Engineer: An exposed phenylalanine marks this site on the X8 domain-containing protein of Saponaria officinalis.

The target is: MLCILALILFTIVESREQRELRGVATTYCVAVDRASNAQLQGAINYVCSKGVNCGIIKPGGSCYNPNTLNFHASAVMNAYFKAHGAQGPFCAEGPLKNIGMLTFTDPSQGSCKFS

The starting antibody Fv is: VH: EVQLQQSGPELVQPGASVKISCKTSGYSNTYAIYHWVKQSHGKSLEWIGGIIASNGETSYKQSFKDKATLTVDKSSSTAYMELNSLTSEDSAVYYCATGSFAYWGQGTLVTVSA VL: DILLTQSPAILSVSPGERVSFSCRASQSVENYLHWFQQRINGSPRLLIEYADRPASGIPSRFSGSGSGTDFTLTINSVESEDIADYYCQQIASLPLTFGSGTKLEIK

The two are predicted to dock like this:
């Protein structure tokens, strides 16, 4: 009986955490084209340290292709933005301040969905 | 406390234009995304469009592309919607919203009379 | 454009009863669906965001469920202050769209 109760609590907690990662599908955060490689890598490091699933931009991940630093940074920056309710300030937080850009234009490509 | 204060009601003639303001306090105005919604008599809610305060990018419902113009003044934390060439079909309450629709203005009644 | 069909148009219940509002999307919106309350002469008030997450300050008697195309708003014990119109909204794709609404009446 204790194992059943623990499983129920575990599944409830997992469901809430997954729902909290979802954002507004119609607004996106991307890196500007003029961002340097150092800025892009800094942004990646920052949002990955905040618990974003950065496995998506590694080989075999859904957002690995196109294999460019700008696209990889945009994908994980957007995931961070969506995890915070698609609130505009989260596209300009810390290392994102000078390279984050909000847009209504869906930047998804292939298997990489920015929703 | 986040508040959106809209400009007051408008009574106008057909063919005129109106500009509705939506002033925000208690929210990050620079990065705000403002949406505008029309509510015709009898409870229809219709999305008009949205504007990104930080860069001015707009998106409009196709039927409003030639009717509405959205702008934002970041220095005064104010979003605007201008409606042109008004007809009786434009008589409605118009709302602004931000924070992914968590925050709404009080609405602005526009009445177009003959 | 994604059509949201709300049913029924009018719900009439007694205080303390459980009531459910239905919203059906013409195509999947995943969980990108909000619920709003609008009292007479009031602005829309966000009740439930992302299908099942209560907005800040919403009484616990309100809950949401569903995903994909079929969504439900539930009030588990209706109070007289719940007299209002209720709308669903999809935020999955542009243009954003609202349902036609359901009016809640208290007997």
């Amino acid at each position: 009986m204790l194992c059943i109760l623990a499983l129920i609590l575990f599944t409830i907690v997992e469901s809430r955490e997954q729902r909290e990662l979802r954002g507004v599908a119609t607004t996106y955060c991307v890196a500007v084209d003029r961002a340097s490689n150092a800025q892009l890598q800094g942004a990646i490091n920052y949002v990955c340290s905040k618990g974003v699933n950065c496995g998506i931009i590694k080989p075999g991940g859904s957002c690995y292709n196109p294999n460019t630093l700008n696209f990889h940074a945009s994908a994980v920056m957007n995931a961070y933005f969506k995890a915070h309710g698609a609130q505009g300030p989260f596209c300009a937080e810390g290392p994102l301040k000078n390279i984050g850009m909000l847009t209504f234009t869906d930047p998804s490509q292939g298997s990489c969905k920015f929703s | 406390e986040v508040q959106l204060q809209q400009s007051g009601p408008e009574l106008v003639q057909p063919g005129a234009s109106v500009k509705i303001s939506c002033k925000t306090s208690g929210y990050s105005n620079t990065y705000a995304i403002y949406h505008w919604v029309k509510q015709s008599h009898g409870k229809s809610l219709e999305w008009i469009g949205g504007i990104i305060a930080s860069n001015g990018e707009t998106s409009y419902k196709q039927s409003f592309k030639d009717k509405a113009t959205l702008t934002v003044d970041k220095s005064s934390s104010t979003a605007y919607m201008e409606l042109n060439s008004l007809t009786s079909e434009d008589s409605a309450v118009y709302y602004c919203a931000t924070g992914s629709f968590a925050y709404w203005g009080q609405g602005t009644l526009v009445t177009v009379s003959a | 454009d994604i059509l949201l069909t709300q049913s029924p148009a009018i719900l009439s219940v007694s205080p303390g009863e459980r009531v459910s509002f239905s919203c059906r999307a013409s195509q999947s919106v995943e969980n990108y669906l909000h619920w709003f309350q609008q009292r007479i002469n009031g602005s829309p008030r966000l009740l439930i965001e992302y299908a099942d997450r209560p907005a800040s300050g919403i009484p616990s008697r309100f809950s949401g469920s569903g995903s994909g195309t079929d969504f439900t708003l539930t009030i588990n014990s209706v109070e007289s202050e719940d007299i209002a119109d209720y709308y669903c909204q999809q935020i999955a794709s542009l243009p954003l769209t609202f349902g036609s609404g359901t009016k809640l009446e208290i007997k």

Analyst: That is F104, which meets H:I33, H:I52, H:E57 and H:S59. H: and L: mark the heavy and light chains, each numbered sequentially, and target residues have no prefix. Every structure and outcome here is computed rather than measured.

Engineer: What does H:Y27->V/H:I52->R/H:E57->K do?

Analyst: It is predicted to weaken binding greatly, leaving no reliable pose. H:I52 lay against L102, T103 and F104, and H:E57 hydrogen-bonded to T103 and the F104 backbone. Long cationic side chains probably suit neither role.

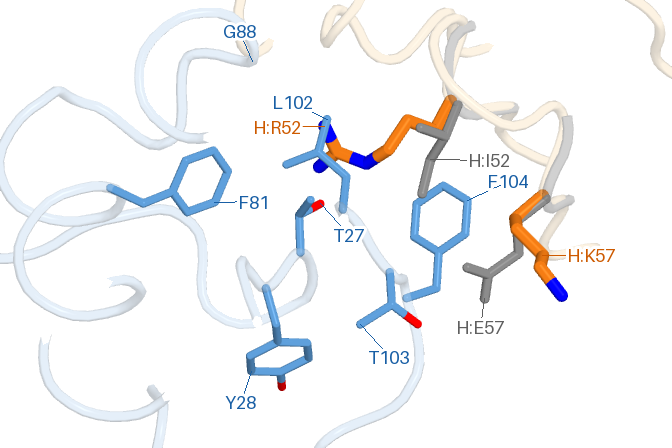
H:I52->R/H:E57->K overlaid on the earlier pose near L102, T103 and F104, with old side chains gray, new ones orange and target residues blue. In every panel, a dashed line is a polar contact in that particular model; some don't hold up in repeat predictions, and the text doesn't count them.

Engineer: And H:I33->L/L:Y32->S/L:Y50->F?

Analyst: It comes out behind in the prediction. The pose moves, H:L33 loses L102, and L:S32 trades packing against G23 and A25 for a hydrogen bond to G23's backbone. L:F50 settles against G23 and G85, apparently without compensating.

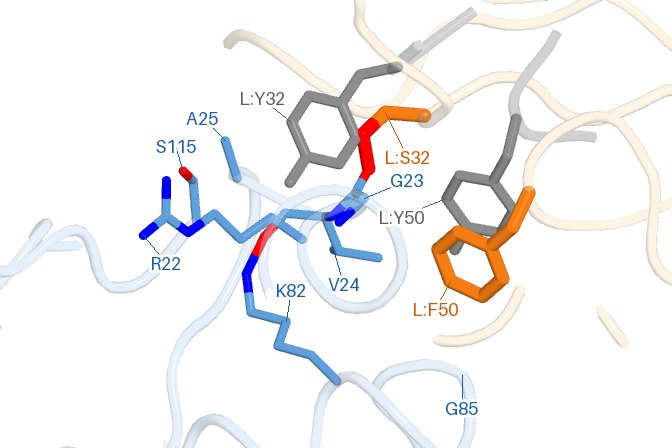
L:Y50->F/L:Y32->S near G23, A25 and G85.

Engineer: What about L:Y32->F/L:L96->I?

Analyst: Predicted binding is essentially unchanged, so the incumbent stays. L:F32 keeps G23 and A25 and adds R22, while L:I96 loosens from T26. The tyrosine hydroxyl seems dispensable.

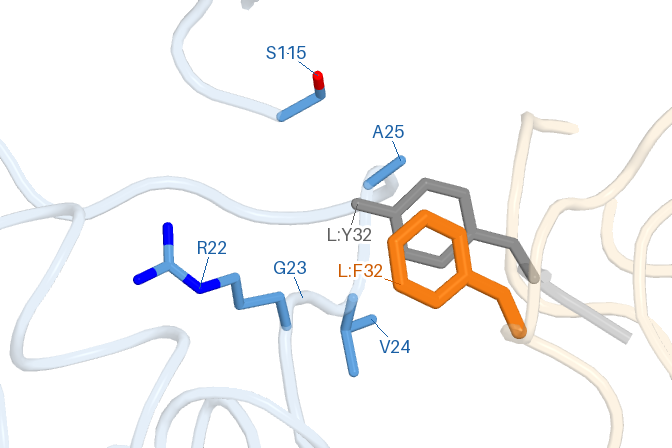
L:Y32->F beside R22, G23 and A25.

Engineer: How does H:I33->L/L:Y32->F/L:I91->L fare?

Analyst: It underperforms badly in silico. L:L91 gives up V24, H:L33 loses L102, and H:Y31 leaves P89. Since L:F32 seemed tolerated before, the leucines are the likelier cause.

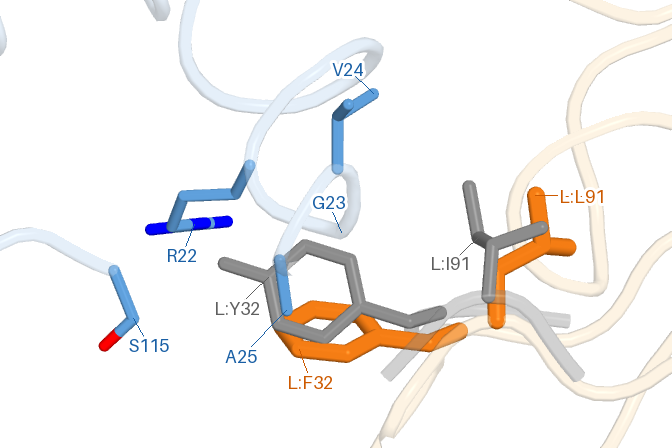
L:Y32->F/L:I91->L around G23, V24 and A25.

Engineer: And H:I51->L/L:R53->N/L:S56->W?

Analyst: This variant is predicted to improve binding and becomes the incumbent. L:W56 brushes the helix at R16 and R19, which serine did not; H:L51 still grazes F104, and L:N53 makes no lasting contact. The benefit may be indirect: in a shifted pose, H:Y31 hydrogen-bonds to E93 and L:E49 forms a salt bridge with R19.

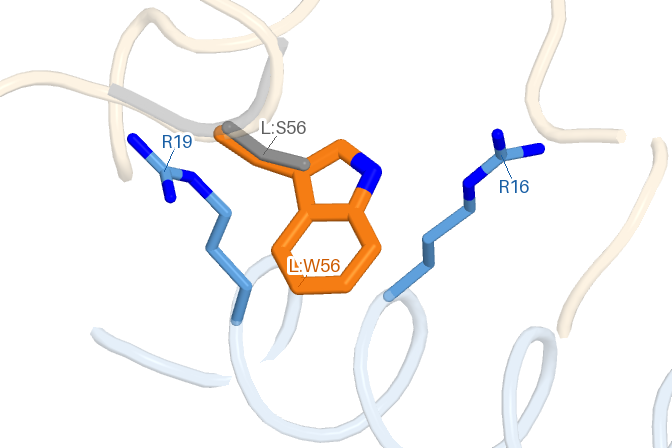
L:S56->W near R16 and R19, with the old binder overlaid on the new pose.

Engineer: What comes of H:I33->F/H:Y103->L?

Analyst: It is predicted to impair binding. H:F33 reaches L21, R22 and G23 but abandons F104, and H:L103 only skims E20, where tyrosine packed. The E93 hydrogen bond and R19 salt bridge also disappear.

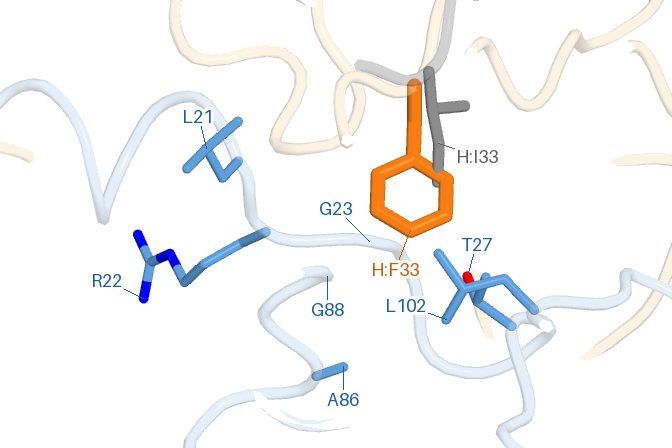
H:I33->F among L21, R22, G23 and T27.

Engineer: And H:L51->I/H:N55->I/L:E49->S?

Analyst: It comes out far behind in the prediction. Isoleucine's side chain cannot make H:N55's hydrogen bond to the L102 backbone, and serine forfeits framework L:E49's salt bridges with R19 and R22. Either loss could matter.

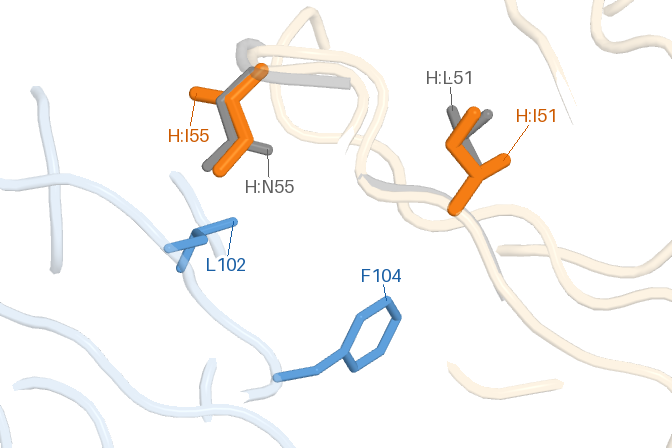
H:N55->I/H:L51->I near L102 and F104, with the old binder overlaid on the new pose.

Engineer: How about H:S28->T/H:T58->I/L:W56->M?

Analyst: It is predicted to weaken binding sharply. The mutated positions explain little, since L:M56 rests against R19 and the heavy-chain pair stays peripheral. Elsewhere H:Y31 loses E93, which may contribute.

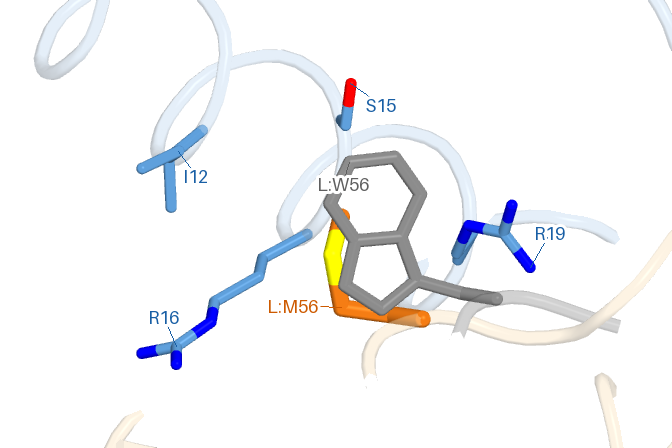
L:W56->M beside R16 and R19.

Engineer: What happens with H:G50->P/H:S59->D/L:I91->D?

Analyst: It underperforms severely in silico, and no dependable pose emerges. H:S59 touched F104 and L:I91 touched V24, so carboxylates would face nonpolar surfaces, probably at a desolvation cost. Proline might also distort CDR-H2.

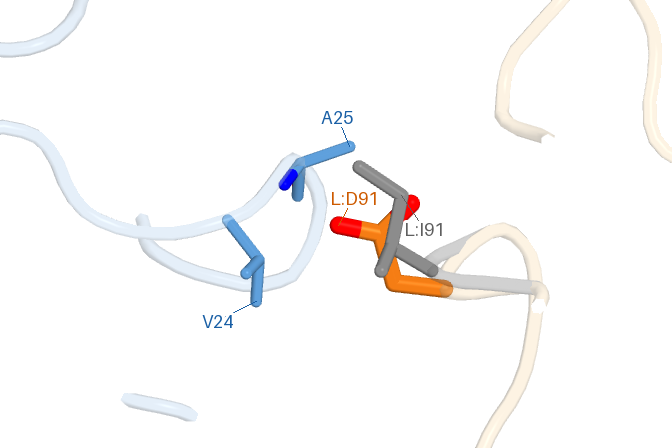
L:I91->D overlaid on the earlier pose beside V24 and A25.

Engineer: And H:Y31->S/H:L51->R/H:Y103->L?

Analyst: It is predicted to impair binding greatly. H:Y31 covered G88, P89, A92 and L102 and hydrogen-bonded to E93; serine holds none of them. H:L103 loses E20, while H:R51 remains marginal to F104. Losing both rings plausibly removes too much packing.

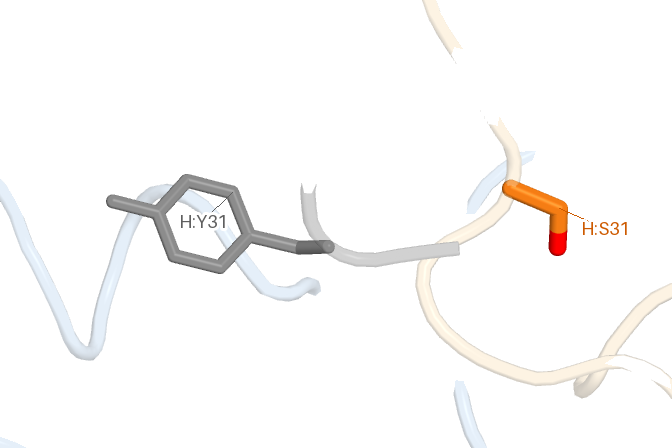
H:Y31->S, with the old binder overlaid on the new pose and no target residue close enough to draw.

Engineer: Where does H:L51->I/H:S100->L/L:Y32->R land?

Analyst: Behind the incumbent in the prediction. In CDR-H3, H:L100 meets V24 but drops the main-chain hydrogen bond with R22. L:R32 retains A25, while L:E49 loses R19. The new packing apparently cannot replace those polar links.

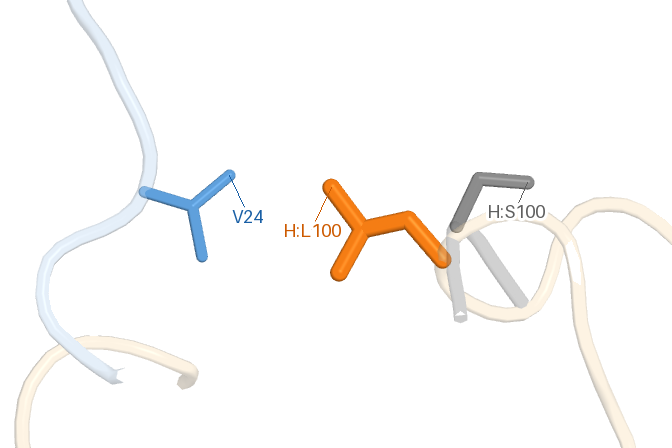
H:S100->L near V24, with the old binder overlaid on the new pose.

Engineer: What about H:T30->K/H:Y103->S?

Analyst: It outperforms the incumbent in silico and replaces it. H:K30 forms a salt bridge with E93, where threonine had no stable partner, and H:S103 hydrogen-bonds to E20 instead of packing against it. Both suit acidic neighbors, so either could be responsible.

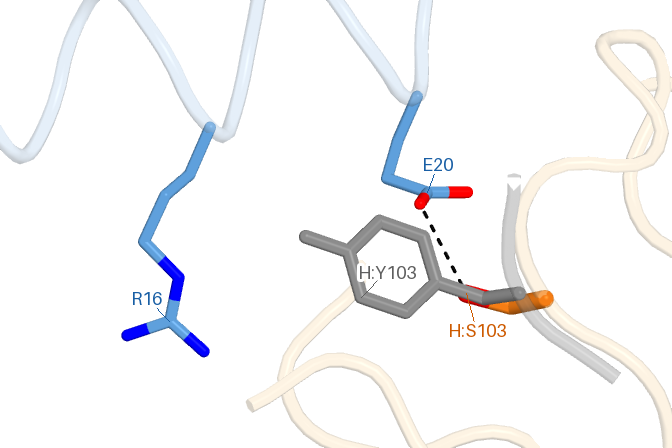
H:Y103->S near R16 and E20.

Engineer: And H:A32->R/H:S103->Y/L:I91->T?

Analyst: It is predicted to strengthen binding and is carried forward. H:R32 makes a salt bridge with E20, which alanine did not engage. The restored H:Y103 lies against R19 and E20, and L:T91, beta-branched like isoleucine, keeps V24. Together these seem to outweigh lost hydrogen bonds from H:T98 to E20 and L:Y50 to G23.

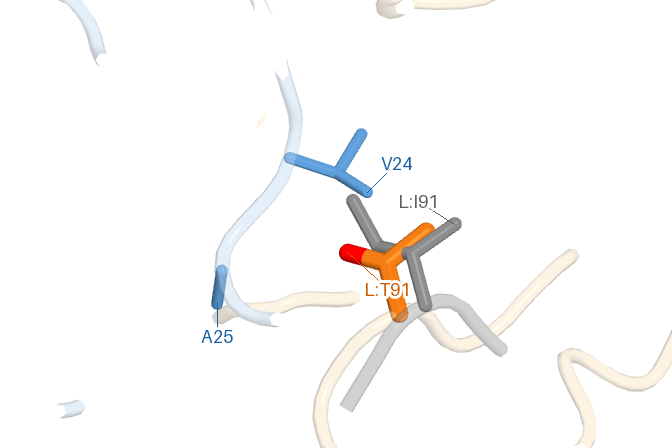
L:I91->T beside V24 and A25.

Engineer: How does H:N29->S/H:R32->A/L:A92->T compare?

Analyst: It underperforms in silico. The shorter CDR-H1 side chains release L21 and the E20 salt bridge, while L:T92 only grazes T26, as alanine did. That points to the helix contacts.

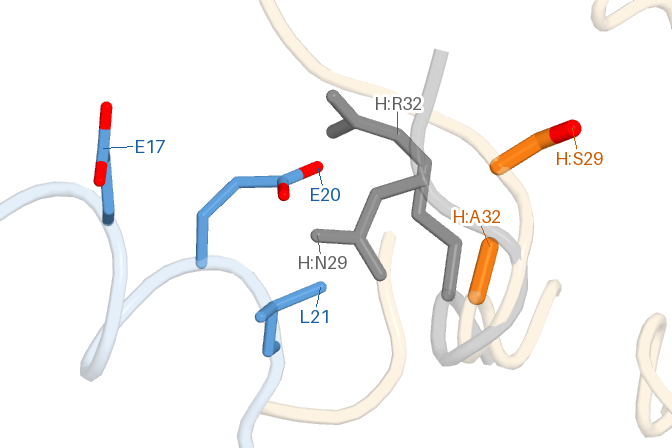
H:R32->A/H:N29->S near E17, E20 and L21.

Engineer: And H:R32->N/H:S54->I/H:S100->E?

Analyst: The prediction puts it far behind. H:N32 loses E20, H:I54 drifts from L102, and H:E100 exchanges hydrogen bonds with R22 for contact with V24. The pose shifts and sheds other packing on E20 and L21, perhaps because the more negative loops disfavor E20.

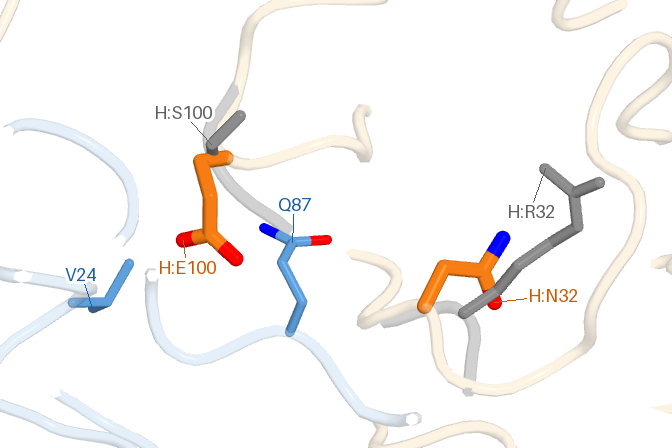
H:S100->E/H:R32->N with V24 and Q87, the old binder overlaid on the new pose.

Engineer: What does H:L51->I/L:A92->N give?

Analyst: It is predicted to weaken binding. H:I51 stays at the fringe of F104, and L:N92 merely brushes A25 and T26, so the contacts do not explain it.

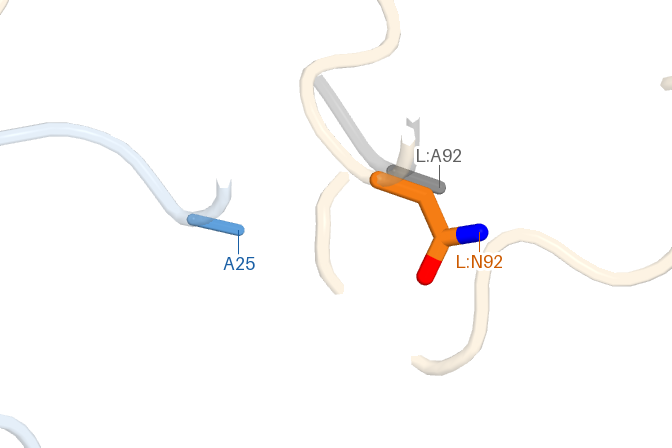
L:A92->N beside A25.

Engineer: And H:S59->N/H:G99->S/L:S93->K?

Analyst: This variant comes out behind in the prediction. H:N59 keeps F104 and L:K93 has no lasting partner, but H:S100 loses its main-chain bond to R22. Replacing the adjacent glycine may restrict the loop's shape.

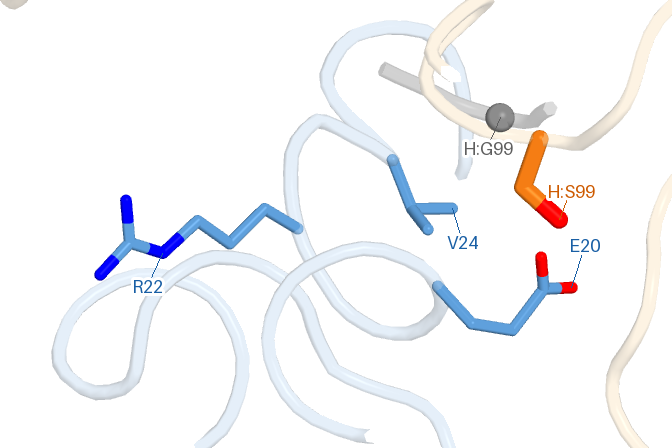
H:G99->S near E20, R22 and V24.

Engineer: Which design is best overall?

Analyst: The one carrying H:T30->K/H:A32->R/H:I51->L/L:R53->N/L:S56->W/L:I91->T, which far outperforms the start in silico and has a confidently predicted interface.

Its sequence is: VH: EVQLQQSGPELVQPGASVKISCKTSGYSNKYRIYHWVKQSHGKSLEWIGGLIASNGETSYKQSFKDKATLTVDKSSSTAYMELNSLTSEDSAVYYCATGSFAYWGQGTLVTVSA VL: DILLTQSPAILSVSPGERVSFSCRASQSVENYLHWFQQRINGSPRLLIEYADNPAWGIPSRFSGSGSGTDFTLTINSVESEDIADYYCQQTASLPLTFGSGTKLEIK

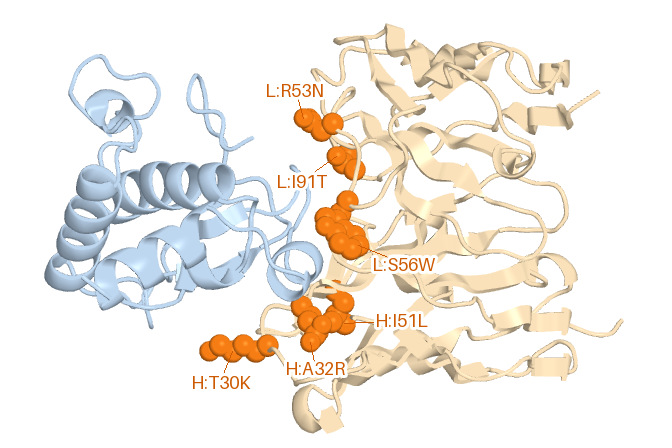
The final complex, with the target pale blue, the binder pale orange and side chains differing from the start as orange spheres.

Engineer: What does this target want from a binder?

Analyst: The mutations came in groups, so individual preferences are inferences. Around L102 to F104, the predictions favor isoleucines at H:33 and H:52, flanked by hydrogen bonds from H:N55 and H:E57. They favor tyrosine at H:31, whose ring covers G88, P89 and A92 while it bonds to E93.

From R19 to R22 they favor complementary charges, H:R32 for E20 and L:E49 for R22, supported by the aromatic H:Y103 and L:W56. Small residues at H:99 and H:100 appear to preserve hydrogen bonding to R22. V24 suits isoleucine or threonine at L:91, and A25 an aromatic ring at L:32. H:K30 and H:L51 accompany predicted gains, though neither has a firm contact in the final interface.

The predictions disfavor new charges beside F104 or V24, leucine or phenylalanine at H:33, and side chains that give up H:Y31's packing or the salt bridges. Even an isoleucine-to-leucine exchange should not be assumed harmless.